User: A lone arginine stands out among the nonpolar, polar and acidic side chains of this site on a phage tail tube assembly chaperone.

The target sequence is: MEKIKVDASLFGIKQPIAVKPTVRVTYKLNQLMKQALEASLVTDDTPIDDNDAQGKFVEAIDQETEFINGAIKFIAQLLHIDEDRIWDNATEEEIGAYLSYLRSRMSGISEKEAQEALKATDESPKSVAEKSAKESGNSNKK

The starting 74-residue minibinder is: DKKVRKKQAEFQAALKGFLDAGDVLDKALKNRDSEPVILKAHLDFADAFAEFWAATLPFLEELRKYLIKRALNN

Structure prediction before any mutation:
Amino acid sequence: MEKIKVDASLFGIKQPIAVKPTVRVTYKLNQLMKQALEASLVTDDTPIDDNDAQGKFVEAIDQETEFINGAIKFIAQLLHIDEDRIWDNATEEEIGAYLSYLRSRMSGISEKEAQEALKATDESPKSVAEKSAKESGNSNKK
Amino acid sequence: DKKVRKKQAEFQAALKGFLDAGDVLDKALKNRDSEPVILKAHLDFADAFAEFWAATLPFLEELRKYLIKRALNN
């Protein structure tokens, strides 16, 4: 079995959890990201004050909730943890960032690079921490 | 409203960035580019999703506020 270890500290778990990135797991993750994208495309270029478009905007808000519920279920099943650990410890933004982290790790990105990418996104603009990481950690691209 | 439209524009830019990263990844895989190029495309795709989602949430929050305000004024 070829498993990877993923960080779970967001959910109050100090030990990395070994997961197997099976075809079913990667398919479900890609489907979650597609779900978020499809909901967003409904509102693309739709005027905010268009009375005929209010149903689309309500639907987009409902799809956010459905995405979060699906993401929590996926993460809990993948990590073999209670859904309540996710509900009680992660924000909606952190859940999306965690899916991005999982996507990177399952694609073969190292833990270090995946974590550095999360820090860069969280600290936009390009911060002193990101600059320090580039100087000390990621210069070895050969 | 002006706040909602500003968040919509930021959301639309992040959505485009995510779609573009997906296209770059698809092309790198189809072209069988080198392993470093493919890994970077995967990383950029994942990062673009995180940015897209981070822009989506404030837009939907402002949209929800706007829709509630509009309903109360009718």

How do they meet?

Expert: That arginine, target R103, lies against binder helix 2, which extends past target M33 and A36 to F57. Binder helix 1 covers target L37, D44 and the loop around I48. All structures and outcomes here come from computational prediction and interface scoring, not measurement.

User: Taking this as the parent sequence, what do Q8→I and F18→P do?

Expert: The variant scores far below the parent and cannot be placed reliably. Binder Q8 hydrogen-bonds to the backbone of target T46, which an isoleucine side chain cannot do. Proline removes the ring resting on target L37 and probably distorts helix 1.

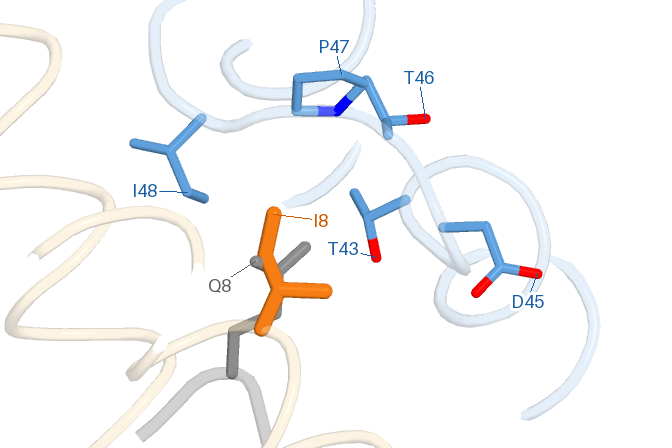
Q8→I is overlaid on the parent's pose near target T46 and I48, with the old side chain gray, the new orange and target residues blue. In every panel, a dashed line is a polar contact in that particular model; a bond that most other predictions lack is treated as absent in the text.

User: What about L15→V and L67→I?

Expert: Computed binding holds about level, so the parent stays. Binder L15 lies against target L41 and D44, whereas the shorter valine only grazes L37 and S40. Isoleucine preserves the nonpolar contact with target F57.

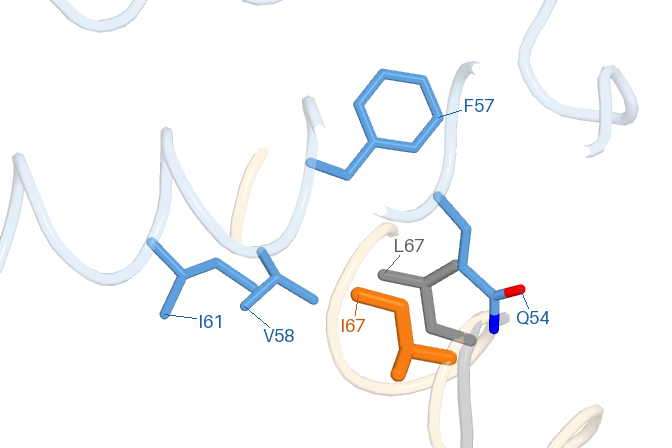
L67→I is shown beside target F57 and I61.

User: And H42→N with F52→M?

Expert: The modelled interface improves, making this the parent sequence. Asparagine keeps histidine's hydrogen bonds to target R103 and S107, and methionine stays against L37 and S40. Elsewhere, binder Q12 and T56 gain hydrogen bonds to target D44 and S40, respectively. Flexible methionine may let the helices settle, but neither substitution is tested alone.

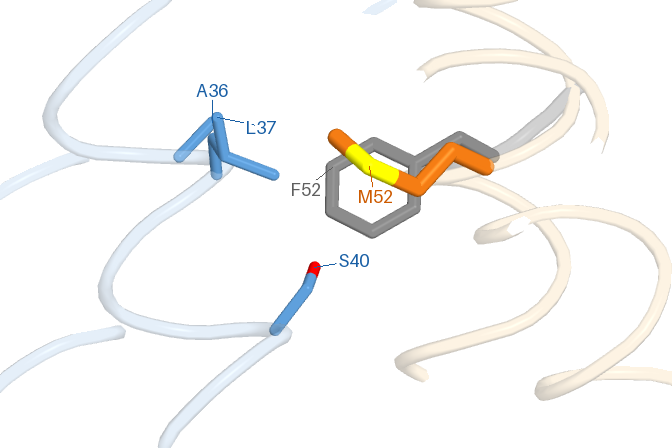
F52→M appears with target A36, L37 and S40.

User: How do F18→L and A46→H fare?

Expert: Computed binding goes down sharply, with no dependable pose. Binder A46 sits close against target S100 and R103, probably leaving too little room for histidine. Leucine may also cover target L37 less well than phenylalanine.

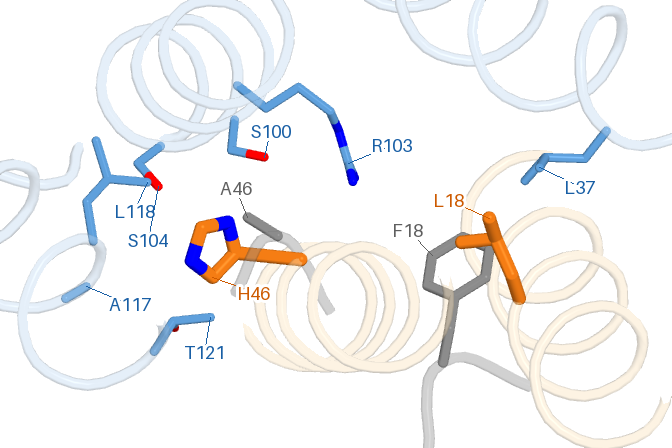
A46→H and F18→L are drawn with target L37, S100 and R103.

User: What happens with Q12→N and L15→Y?

Expert: They are expected to hurt greatly, and the binder's placement becomes uncertain. Asparagine may be too short to keep glutamine's hydrogen bond to target D44, while tyrosine may crowd the surface leucine covers at target L41.

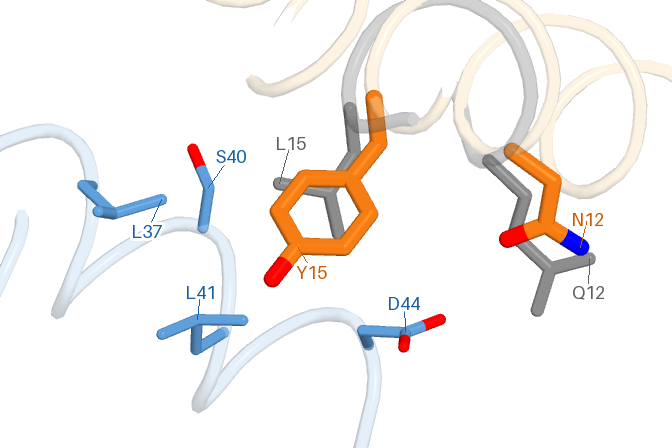
L15→Y and Q12→N are superimposed on the parent's pose near target L41 and D44.

User: Suppose the step is F45→Y and D47→N?

Expert: The score is essentially unchanged, and neither is kept. Tyrosine lies on target M33 and R103 as phenylalanine does, suggesting that either ring serves. Binder position 47 only brushes target S100 and A117, charged or not.

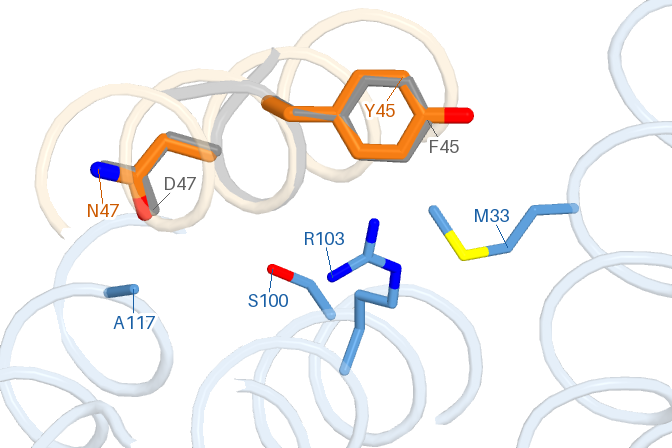
F45→Y and D47→N appear among target M33, S100, R103 and A117.

User: What of W53→L and R70→Y?

Expert: The modelled interface deteriorates severely, leaving no credible arrangement. Binder W53 spans target A36, E64, F67, I68 and G96 and hydrogen-bonds to the E92 backbone. Leucine offers neither that breadth nor that donor. Tyrosine probably also forfeits arginine's hydrogen bonds to the target backbone at I48 and D50.

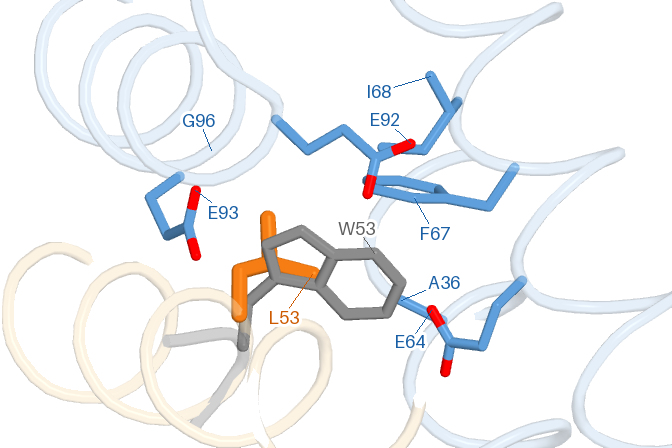
W53→L is shown with target A36, E64, F67 and E92.

User: And Q8→S with L19→M?

Expert: This pair is inferior by the score. Binder position 8 only skims target I48 either way, but methionine loses leucine's steady contact with target L37, which seems the likelier cause.

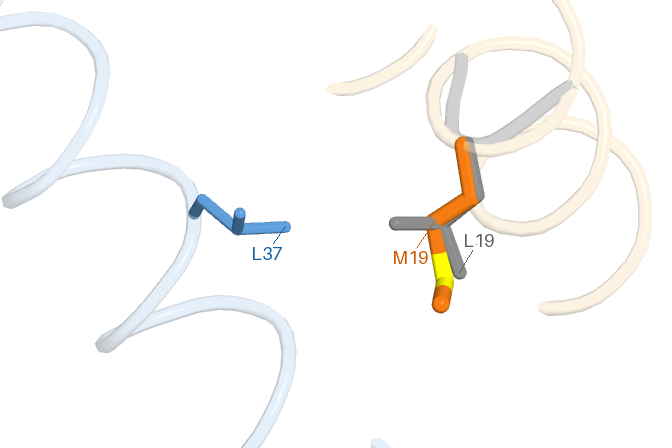
L19→M is drawn near target L37.

User: What follows from A50→L and F59→Q?

Expert: Computed binding goes down steeply. Leucine reaches target A97 and T121, and glutamine adds a hydrogen bond to T43, yet binder F11 loses target T43 and binder L15 loses target L41 and D44. The local gains may come at the cost of seating helix 1.

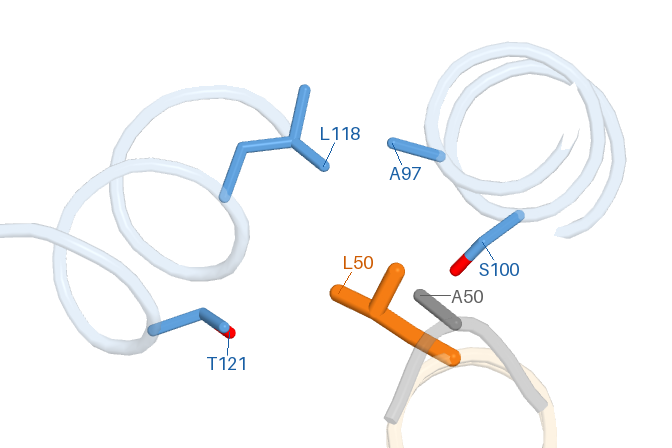
A50→L appears beside target A97, S100 and T121.

User: How about N42→L and L43→Q?

Expert: The result scores far below the parent sequence, without a trustworthy pose. Leucine cannot make asparagine's hydrogen bonds to target R103 and S107, and glutamine puts a polar group where binder L43 meets target I109. Either could contribute.

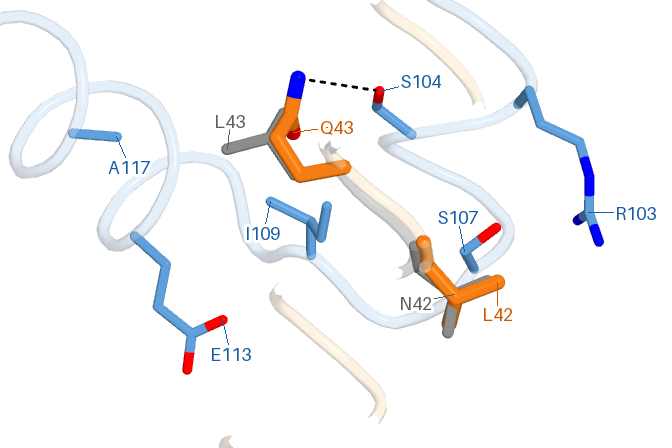
L43→Q and N42→L are shown with target R103, S107 and I109.

User: What do F11→K and D47→T do?

Expert: Computed binding goes up greatly, and both enter the parent sequence. Phenylalanine merely rests against target S40, T43 and D44, whereas lysine forms a salt bridge with D44 and a hydrogen bond to the S40 backbone. A positive charge plausibly suits this polar, acidic patch. Binder T47 remains peripheral, though its share cannot be separated.

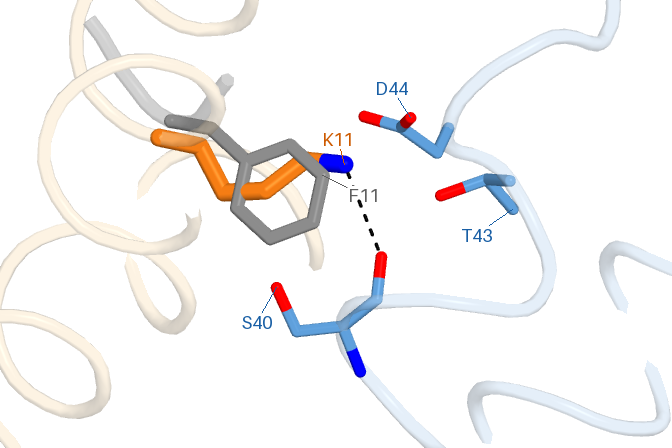
F11→K is drawn with target S40, T43 and D44.

User: And L43→F with M52→R?

Expert: They are far inferior by the score, and no reliable complex emerges. Arginine probably buries a charge where methionine meets the nonpolar target A36 and L37. Phenylalanine may also fit worse than leucine against target I109 and A117.

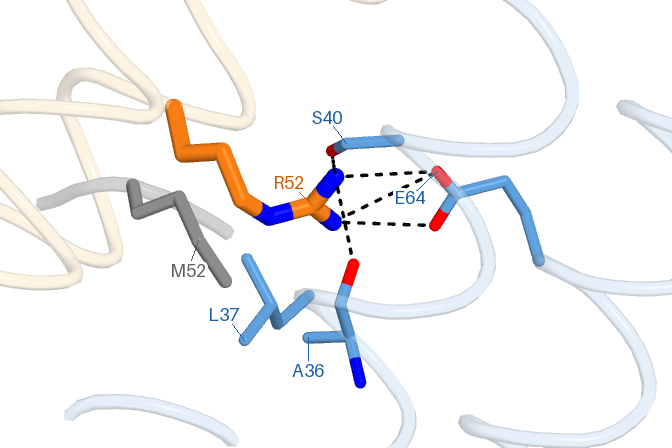
M52→R appears near target A36, L37, S40 and E64.

User: What about F18→D and A46→S?

Expert: The modelled interface deteriorates drastically, with no clear pose. Aspartate replaces the ring covering target M33 and L37 with a charge. Even serine's small hydroxyl may be awkward where alanine nestles against target S100, R103 and S104.

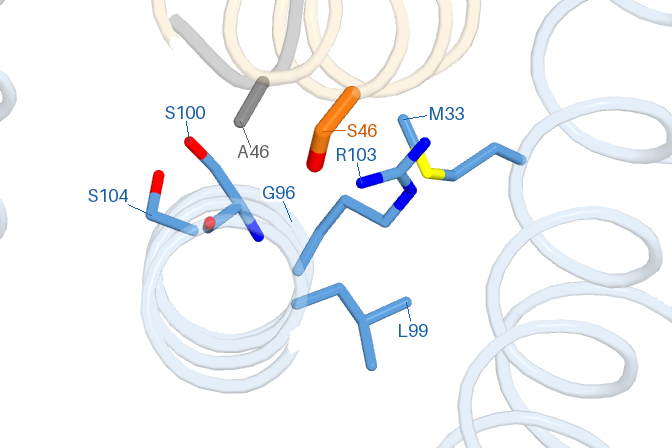
A46→S is laid onto the parent's pose among target S100, R103 and S104.

User: How does a step with G17→A and V37→A compare?

Expert: It scores about the same and is not carried forward. Neither binder position touches the target consistently, before or after.

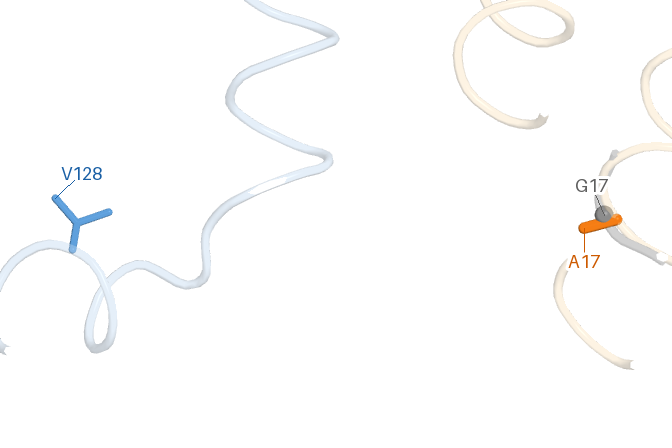
G17→A is shown with target V128.

User: What happens with L63→F and R64→G?

Expert: The variant scores above the parent sequence and replaces it. Leucine meets only target F57, while phenylalanine also reaches T43, I48 and A53. Glycine gives up arginine's contact with target I61 and its salt bridge to E64. The ring's wider coverage may outweigh those losses, but only the pair is assessed.

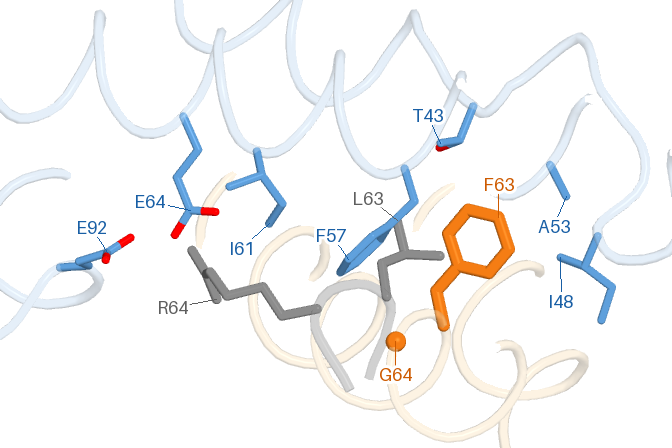
L63→F and R64→G appear with target T43, I48, A53, F57 and E64.

User: And F45→V with L57→H?

Expert: Together they are expected to hurt. Histidine gains hydrogen bonds to target E64 and E92 but loses leucine's contact with E93. Valine hardly reaches target M33 and leaves R103, so losing the ring may cost more than the new bonds return.

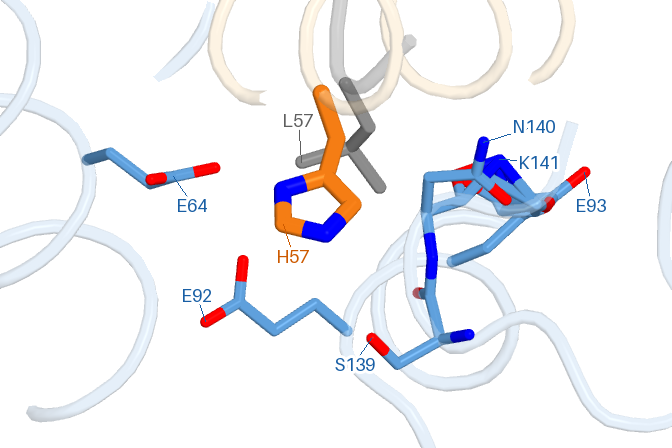
L57→H is drawn beside target E64, E92 and E93.

User: How do L43→Q and F45→E fare?

Expert: Computed binding goes down. Glutamate forms a salt bridge with target R103 but abandons M33, again suggesting that the ring's packing matters. Glutamine keeps leucine's contacts with target I109 and A117, though binder L39 loses its hold on I109. Since a pose survives with binder Q43 here, N42→L becomes the stronger suspect in that earlier pair, although the parents differ.

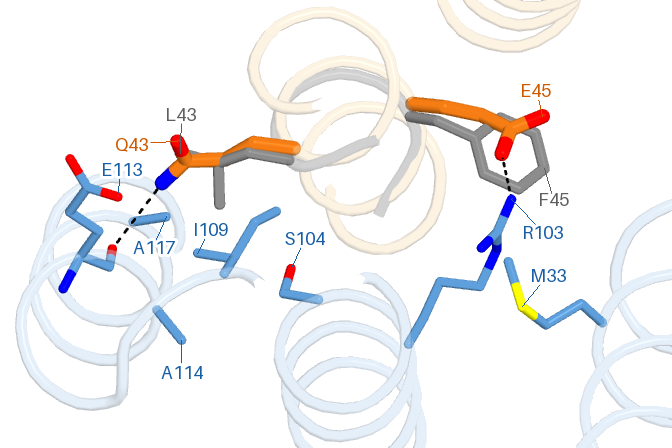
L43→Q and F45→E are shown with target M33, R103, I109 and A117.

User: Which design ranks highest overall?

Expert: The one carrying H42→N, F52→M, F11→K, D47→T, L63→F and R64→G scores far above the start, with a confidently predicted interface.

Its sequence is: DKKVRKKQAEKQAALKGFLDAGDVLDKALKNRDSEPVILKANLDFATAFAEMWAATLPFLEEFGKYLIKRALNN

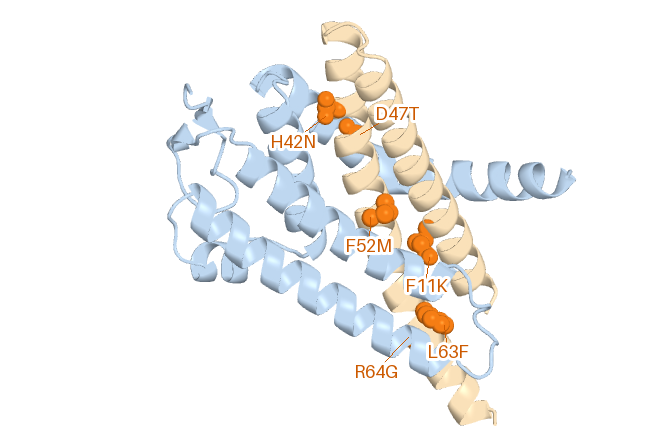
The whole complex shows the target pale blue, the binder pale orange and side chains differing from the start as orange spheres.

User: What does this target want from a binder?

Expert: The predictions favor a nonpolar core of binder F18, L19, F45, F49, M52 and W53 over target M33, A36, L37 and F67. They prefer an aromatic ring at binder position 45, phenylalanine or tyrosine, beside a small alanine at 46. Further out, they favor a broad ring at 63 between target I48 and F57, and moderate aliphatic side chains at binder positions 15 and 43.

Around that core, they favor matched polar groups: binder K11 by target D44, binder N42 by target R103 and S107, and binder R70 along the target loop backbone at I48 to D50.

They disfavor proline in helix 1, charges at binder positions 18, 45 or 52, extra bulk at 15, 46 or 50, a smaller residue at 53 and a nonpolar one at 42. Because the substitutions come in pairs, these preferences remain inferences. A new hydrogen bond or salt bridge is not expected to help reliably when packing is lost along with it.